# Mutating a nanobody against a SurA N-terminal domain-containing protein

Target, a SurA N-terminal domain-containing protein from Aquificota: MAELYYGVKDRKELLNRLIEINLIYQFLVQKGIDIPDEKVDEIVQQIAKANGMTPQELARELSKYGLTLQDFREFVKKELIATEGLREYLRRKVELSEIELELAKLKEGKVKTKKRIELVTILKDKGKELLREIESGNLNLKELAEKLGGEYQSLEVEKGDLIKELDEQVWKSKEGDVIFAEDKDQIYVVKVGKILTEVSGVNEEELKRKILAKKFQEEYEKLLKELKKNSVITILE

Starting nanobody, numbered sequentially along the chain: QVQLVESGGGLVQAGGSLRLSCAASGFTLIFAYTYWYRQAPGKEREWVAAIEGGGGTTEYADSVKGRFTISRDNAKNTVYLQMNSLKPEDTAVYYCYVFYLGSYWGQGTQVTVSA

Backbone model:
Amino acid sequence: MAELYYGVKDRKELLNRLIEINLIYQFLVQKGIDIPDEKVDEIVQQIAKANGMTPQELARELSKYGLTLQDFREFVKKELIATEGLREYLRRKVELSEIELELAKLKEGKVKTKKRIELVTILKDKGKELLREIESGNLNLKELAEKLGGEYQSLEVEKGDLIKELDEQVWKSKEGDVIFAEDKDQIYVVKVGKILTEVSGVNEEELKRKILAKKFQEEYEKLLKELKKNSVITILE
Amino acid sequence: QVQLVESGGGLVQAGGSLRLSCAASGFTLIFAYTYWYRQAPGKEREWVAAIEGGGGTTEYADSVKGRFTISRDNAKNTVYLQMNSLKPEDTAVYYCYVFYLGSYWGQGTQVTVSA
Repeated sequence: MAELYYGVKDRKELLNRLIEINLIYQFLVQKGIDIPDEKVDEIVQQIAKANGMTPQELARELSKYGLTLQDFREFVKKELIATEGLREYLRRKVELSEIELELAKLKEGKVKTKKRIELVTILKDKGKELLREIESGNLNLKELAEKLGGEYQSLEVEKGDLIKELDEQVWKSKEGDVIFAEDKDQIYVVKVGKILTEVSGVNEEELKRKILAKKFQEEYEKLLKELKKNSVITILE
Repeated sequence: QVQLVESGGGLVQAGGSLRLSCAASGFTLIFAYTYWYRQAPGKEREWVAAIEGGGGTTEYADSVKGRFTISRDNAKNTVYLQMNSLKPEDTAVYYCYVFYLGSYWGQGTQVTVSA
């Protein structure tokens, strides 16, 4: 059944998956986890449809391998318990106390330092014209961009937002400094502006989701380790 | 073995649309919760959307509600993220994530939205 459904040809991988599914299934059934027969039937119909079949056509295909539709229903039910049942069990088991959330909110509320900058990007073949404008005392970057066919931007940046050459210079500079850099094709002119200090906002729902997801993963790993440790499964070589 | 492969990323202007795909192999997405996450440069990875196995209730982050739609094609064993009304803030690497007897991540697909 599983080899037909998954298309997994490696017998060792298939056996390991079946072992894990059965361990999880047995554990969850003992905890009273069940899946309604209506849900199982719905999934069987979806699987048949995904393969271009009615449930009756699926039953005929299964019979070629000595299997019944009921055998397939039992396989689907076991799979659903071991997957959806597991997720629901672990979701209910993980909790986030009010104290834990408040502590996490304090850690996530960080002071950010940004710099406001003006950036002009000019083609390298305009370098002589740029130099003439600067020598004549023109440091109006918006005007320079217009005259030389460059692109003007006003940005707020954090450390690490700019290319390395610009980033290092910008963060060593003070308000009013003008920085030049170039790459293969372009010249960059940056005028450093005000330093801005922000306290980053905390999206409480996103923070809760992240903490719960981490706890979920930890509980899953703990459970699987315990099930494998306590199982009476012998792999004969 | 469980594998996830994302595709459909690219460069698009603000207001545009893209559809991302996450093709799964080695298991069926019907049995799994599937998620889209994204990670912008210098930012932490954040959740975007989820679809329940079986058919599945959908959930969305507030920042994408009404603009993004997650869906599944069972015949192709693929989950999609339809992204409409794209903003520069949507620029990120988008990752497919599945919980199915463990956690599995795709390699990611780049989405870039220009002003």

All structures and binding effects here are computed, and only experiments could confirm them.

## Trial 1: G54A/G55E

Q: What happens when neighboring glycines in the binder's CDR2 become alanine and glutamate?

A: Predicted affinity increases, and G54A/G55E is carried forward. The backbone of G54 hydrogen-bonds to target Q46, whereas A54 bonds through its backbone to target E84 and rests against target I43. Position 55 goes from having no steady contact to grazing target K39.

Elsewhere, binder E52 trades an unfavorable approach to target E84 for a salt bridge with target R87, and binder Y33 gains contact with that same E84. Hydrogen bonds from binder T28 to target Y5 and from the binder's F31 backbone to target T83 are lost. The new methyl contact and better charge pairing may outweigh these losses, but neither mutation can be credited alone.

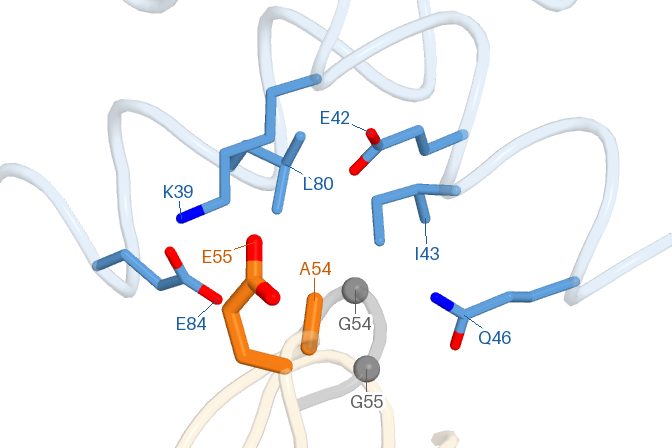
G54A/G55E near target K39, I43, Q46 and E84, with old side chains in gray, new ones in orange and target residues in blue. Dashes in these pictures mark polar contacts in a single prediction; the discussion ignores those that don't recur across predictions.

## Trial 2: Y33F/L101D

Q: How does the binder fare with phenylalanine at position 33 in CDR1 and aspartate at 101 in CDR3?

A: It ranks far lower than the best design so far. Before the change, Y33 lies against target E84 and R87, while L101 touches target I21 and hydrogen-bonds through its backbone to target Y220. The variant has no reliable modelled pose. A charge beside the nonpolar I21 is a plausible cause, although the effect of Y33F cannot be separated out.

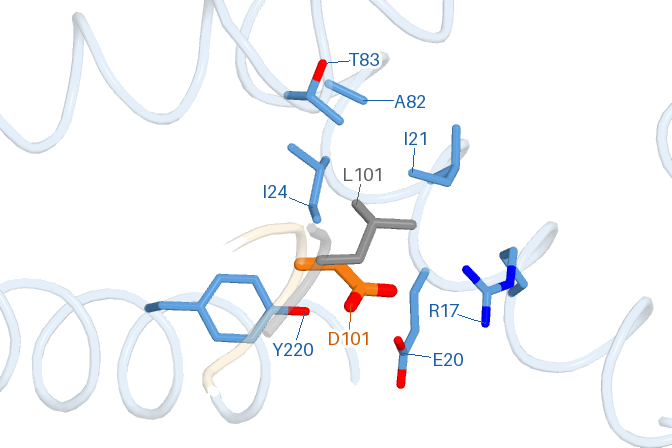
L101D with target R17, I21, I24 and Y220.

## Trial 3: Y33F/L101F

Q: What if Y33F is paired with phenylalanine at 101?

A: The result is a predicted loss, and the pair is dropped. F33 keeps the tyrosine's contacts with target E84 and R87 and adds T83. F101 reaches target I24, A82 and T83 as well as I21, but lacks the backbone hydrogen bond to target Y220. The larger ring may displace the loop, or the missing hydroxyl at 33 may matter. Touching more of the target does not guarantee a better ranking.

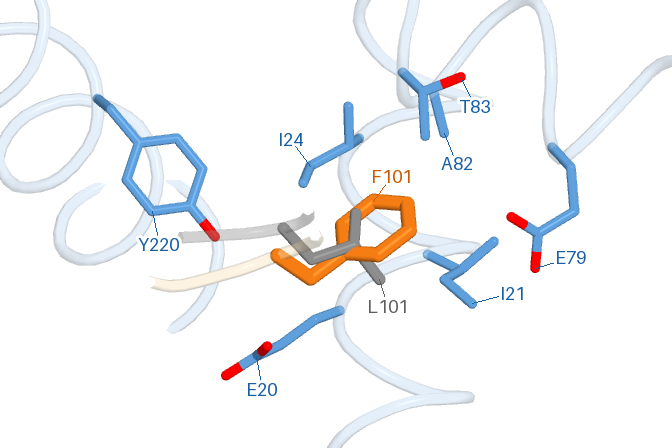
L101F among target I21, I24, A82, T83 and Y220.

## Trial 4: F27Y/F31P

Q: What comes of changing the CDR1 phenylalanines to tyrosine and proline?

A: The calculation strongly disfavors the pair. F27 only brushes target Y6 and R17, but F31 nestles among target Y5, I43, V76, E79, L80 and T83. The variant cannot be placed with confidence. Proline would fill less of that space and constrain the backbone, though this trial cannot divide the loss between the mutations.

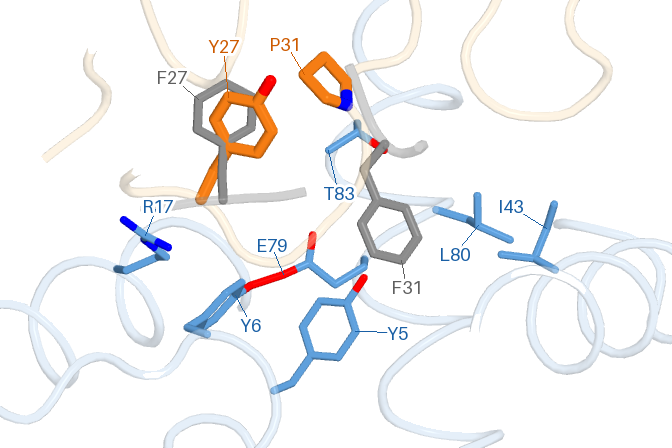
F27Y/F31P overlaid on the earlier design's pose, with target Y5, Y6, R17, I43 and L80.

## Trial 5: Y100E

Q: How does glutamate compare with tyrosine at position 100 in CDR3?

A: Predicted affinity decreases sharply. Y100 hydrogen-bonds to target Y6 and E79 and leans on target T83, and with E100 no dependable pose emerges. Glutamate removes the ring and would bring a negative charge toward E79, probably replacing a hydrogen bond with repulsion.

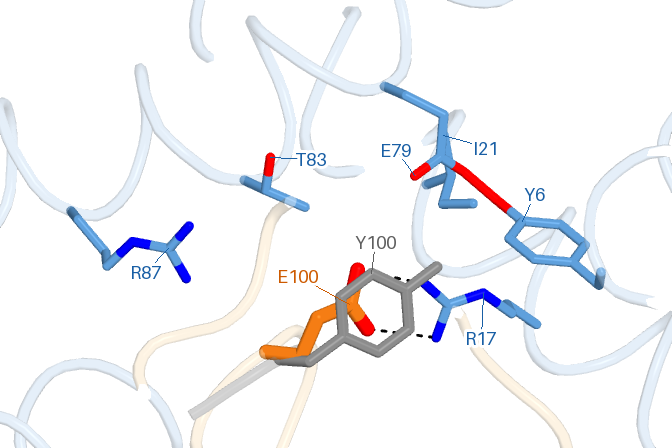
Y100E with target Y6, R17, E79 and T83.

## Trial 6: Y100L

Q: And if position 100 takes an uncharged leucine?

A: By the model, this variant is much less likely to bind. Its placement is uncertain, but a leucine side chain cannot make the tyrosine's hydrogen bonds to target Y6 and E79. Avoiding a negative charge is apparently not enough, and the site seems to need more than hydrophobic bulk.

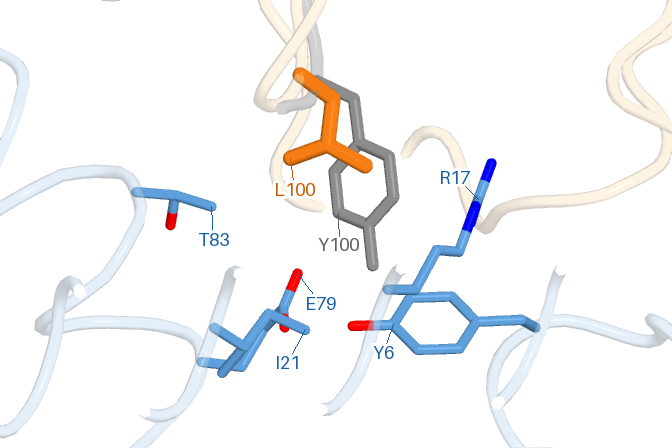
Y100L beside target Y6, I21, E79 and T83.

## Trial 7: F27Y

Q: What does F27Y in CDR1 do on its own?

A: It brings a large predicted loss. F27 makes only glancing contact with target Y6 and R17, and Y27 still skims R17, so the contacts do not explain the result. The phenylalanine may help shape its own loop in a way that an added hydroxyl disturbs. This also means the loss in trial 4 cannot simply be assigned to proline.

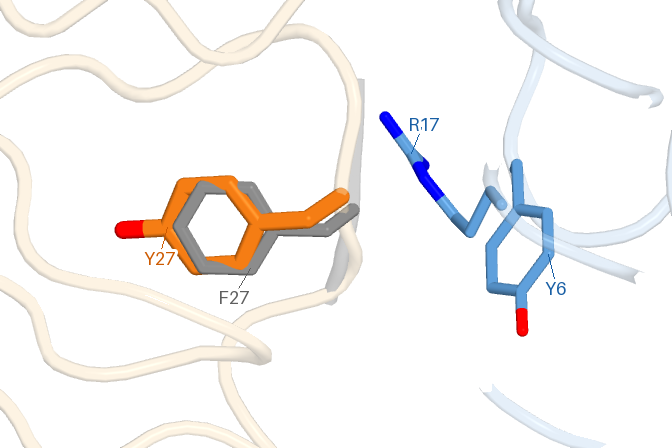
F27Y next to target Y6 and R17.

## Trial 8: L101G

Q: What follows from removing the side chain at CDR3 position 101?

A: The design ranks far below the best design so far. Glycine has nothing to replace the leucine's contact with target I21, and no convincing pose is found. Its backbone could in principle still bond to target Y220, but the leucine side chain may be what holds that backbone in place.

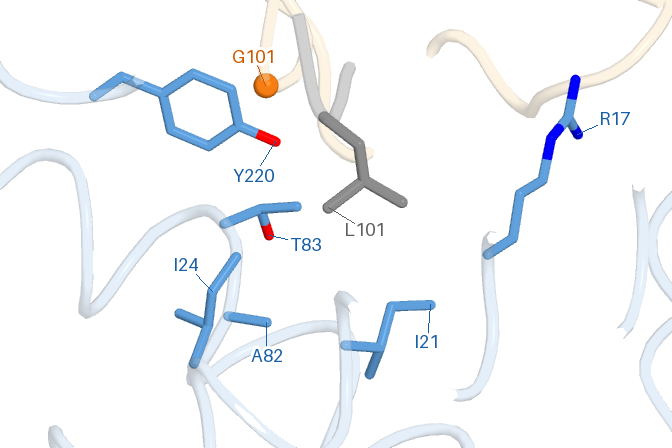
L101G with target I21, I24, A82 and Y220.

## Trial 9: F31D

Q: How does the binder respond to aspartate at position 31 in CDR1?

A: Predicted affinity falls steeply. The F31 ring sits against a largely nonpolar patch that includes target Y5, I43, V76 and L80, with the acidic E79 alongside. The model cannot settle on a pose for D31. A short, charged side chain would likely leave the patch uncovered and repel E79.

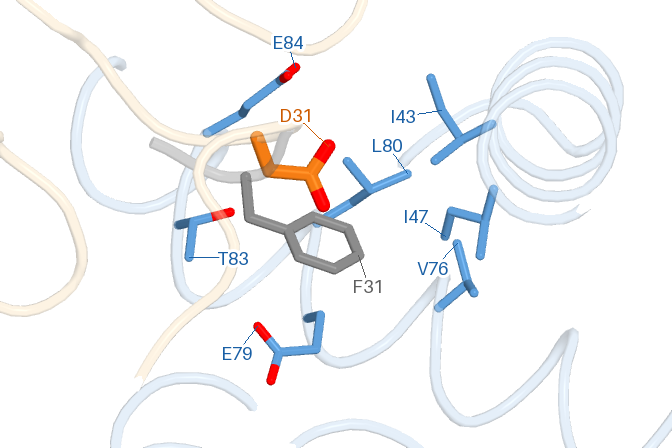
F31D overlaid on the earlier design's pose, among target I43, V76, E79 and L80.

## Trial 10: I30S/F31W

Q: What about serine at 30 together with tryptophan at 31 in CDR1?

A: This combination is strongly disfavored by the calculation. I30 lightly touches target I43 and I47, next to the closely surrounded F31, and the variant yields no trustworthy pose. Tryptophan may be too large for the phenylalanine's site, serine may give up useful nonpolar surface, or both may contribute.

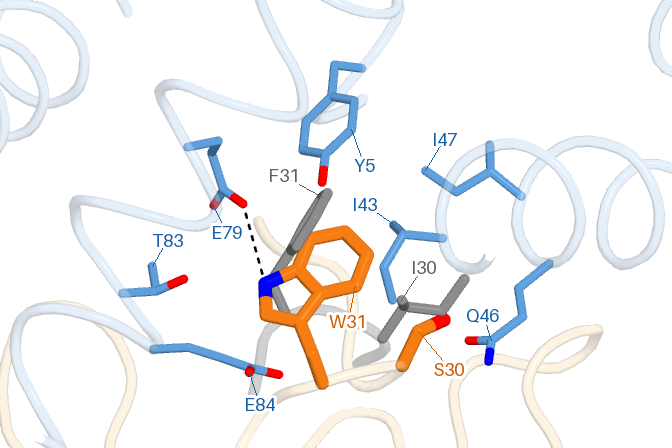
I30S/F31W near target Y5, I43, I47 and T83.

## Trial 11: G102V

Q: What is the effect of replacing the CDR3 glycine at 102 with valine?

A: The predicted loss is large. The G102 backbone hydrogen-bonds to target Y220, and the valine variant has no well-defined placement. Glycine allows close approaches and backbone angles that a branched residue resists, so valine may crowd Y220 or reshape the loop.

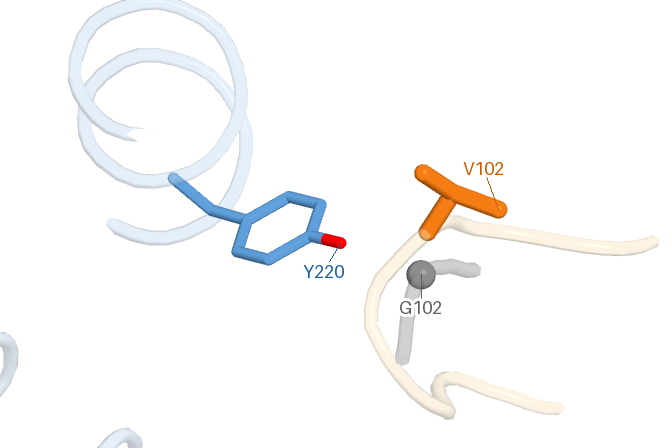
G102V beside target Y220.

## Trial 12: Y100H

Q: How does histidine, both aromatic and polar, fare at position 100?

A: It ranks much lower than tyrosine. The model gives no secure pose from which to read new contacts. Histidine can form hydrogen bonds, but it is shorter and may fail to reach target Y6 and E79 as Y100 does.

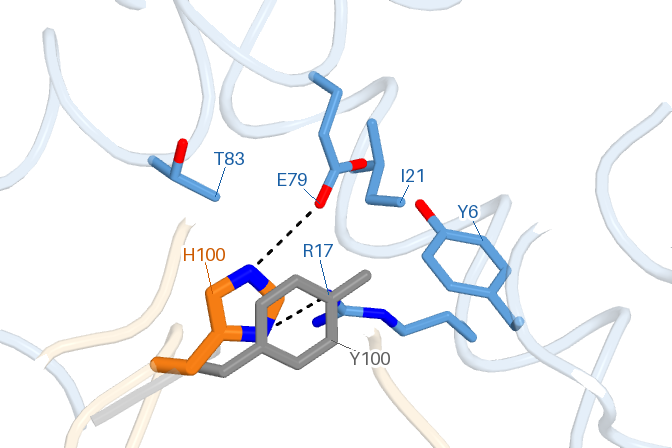
Y100H with target Y6, R17, E79 and T83.

## Trial 13: L101A

Q: What happens with a small nonpolar alanine at 101?

A: The model makes binding much less likely. No reliable pose results, and a methyl group probably falls short of target I21, which the leucine reaches. Together with the glycine, aspartate and phenylalanine variants, this suggests a preference for a medium-sized hydrophobic side chain, although the last two also carry Y33F.

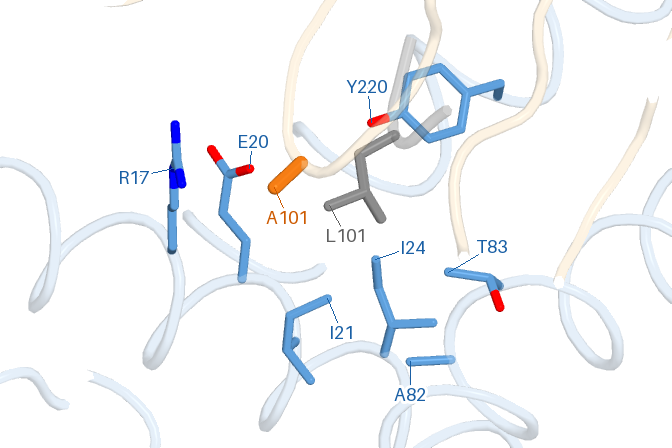
L101A among target I21, I24, A82 and Y220.

## Trial 14: Y100F

Q: What if position 100 keeps its ring without the hydroxyl?

A: Predicted affinity decreases greatly, and Y100 stays. Phenylalanine could still lie against target T83, but its side chain cannot hydrogen-bond to target Y6 or E79, and its pose is unresolved. Alongside the glutamate, leucine and histidine results, this points to a need for a hydroxyl held at the full reach of the tyrosine ring.

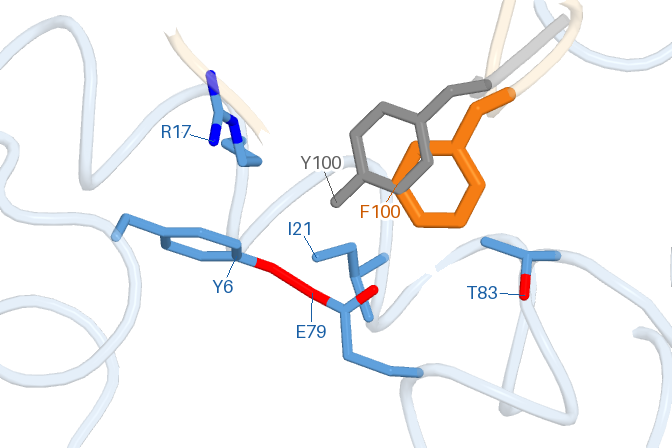
Y100F overlaid on the earlier design's pose, with target Y6, E79 and T83.

## Trial 15: T28N

Q: How does asparagine compare with threonine at position 28 in CDR1?

A: It gives a predicted gain, so T28N joins G54A/G55E in the best design so far. Old and new side chains both rest on target Y5, so the local contact does not explain the difference. Elsewhere, binder F31 gains contact with target I47, and binder L101 with target R17. The mutation may let the loops seat a little differently.

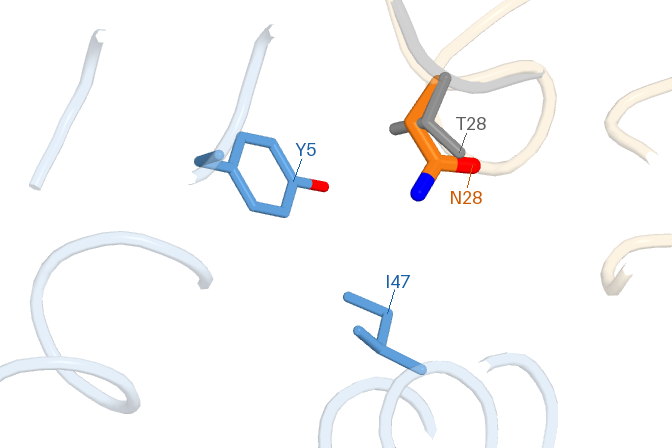
T28N with target Y5 and I47.

## Trial 16: I30H/G53K

Q: What results from histidine at 30 in CDR1 and lysine at 53 in CDR2?

A: The pair ranks far lower and is not kept. In the best design so far, I30 lies against target I43 and Q46, while G53 just grazes target E84. Lysine could in principle pair with that glutamate, yet the variant cannot be confidently positioned. There may be too little room at 53, or histidine may suit I43 poorly, and the trial does not distinguish these possibilities.

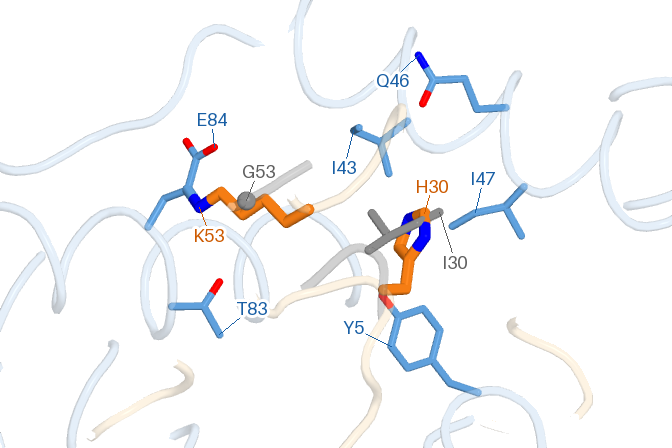
I30H/G53K near target I43, Q46, I47 and E84.

## Trial 17: Y33D

Q: What does aspartate do in place of the CDR1 tyrosine at 33?

A: The calculation favors it, and Y33D is carried forward. Y33 lies against target E84 and R87, whereas D33 stays against R87 and forms salt bridges with target R87 and R91. Around it, binder E52 gains a salt bridge to R91, the binder's F31 backbone hydrogen-bonds to R87, and binder F99 comes into contact with R87. Binder Y35 loses its hydrogen bond to that arginine.

A compact negative side chain appears to complement these arginines better than an aromatic ring does. Aspartate is strongly disfavored at nearby position 31, where the surroundings are mostly nonpolar or acidic.

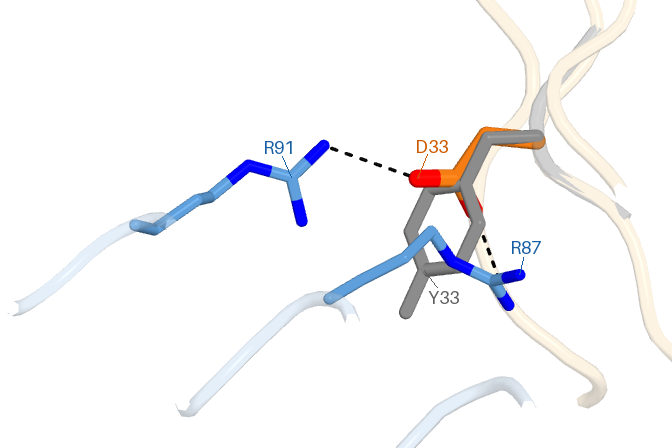
Y33D with target R87 and R91, the old binder overlaid on the new pose.

## The design with T28N/Y33D/G54A/G55E

The best design overall carries T28N/Y33D/G54A/G55E. It ranks far higher than the starting nanobody, and its interface is predicted with confidence.

Final sequence: QVQLVESGGGLVQAGGSLRLSCAASGFNLIFADTYWYRQAPGKEREWVAAIEGAEGTTEYADSVKGRFTISRDNAKNTVYLQMNSLKPEDTAVYYCYVFYLGSYWGQGTQVTVSA

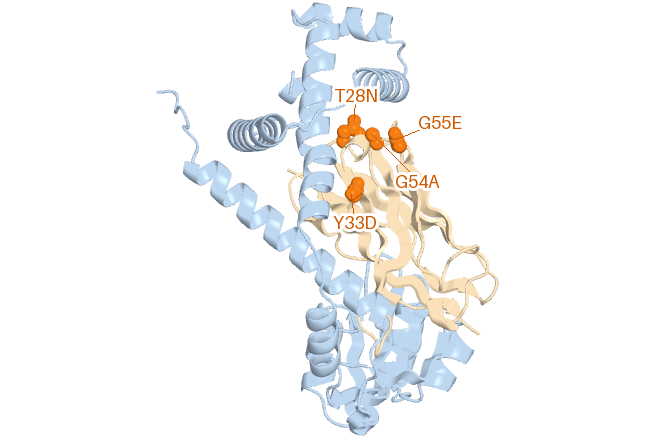
The whole final complex, with the target in pale blue, the binder in pale orange and the T28N/Y33D/G54A/G55E side chains as orange spheres.

## What this target wants from a binder

On this mostly helical site, the predictions favor closely fitting side chains in CDR1 and CDR3. Binder position 31 prefers phenylalanine against target Y5, I43, I47, V76 and L80. Position 100 prefers tyrosine, hydrogen-bonded to target E79. Position 101 prefers leucine against target I21, with its backbone bonded to target Y220. Binder F99 adds contact with target R87, F216 and Y220, though no trial tests it.

Around this core, the predictions favor acidic side chains facing the target's arginines, with binder D33 pairing with R87 and R91, and binder E52 with R91. They also favor binder N28, which hydrogen-bonds to target Y5 in the final model, and the binder's A54 and E55 taken together.

The calculation argues against aspartate at 31, removing the hydroxyl or shortening the side chain at 100, and trimming the leucine at 101. It also favors keeping binder F27 and G102, where added bulk brings large predicted losses even though neither presents much surface to the target.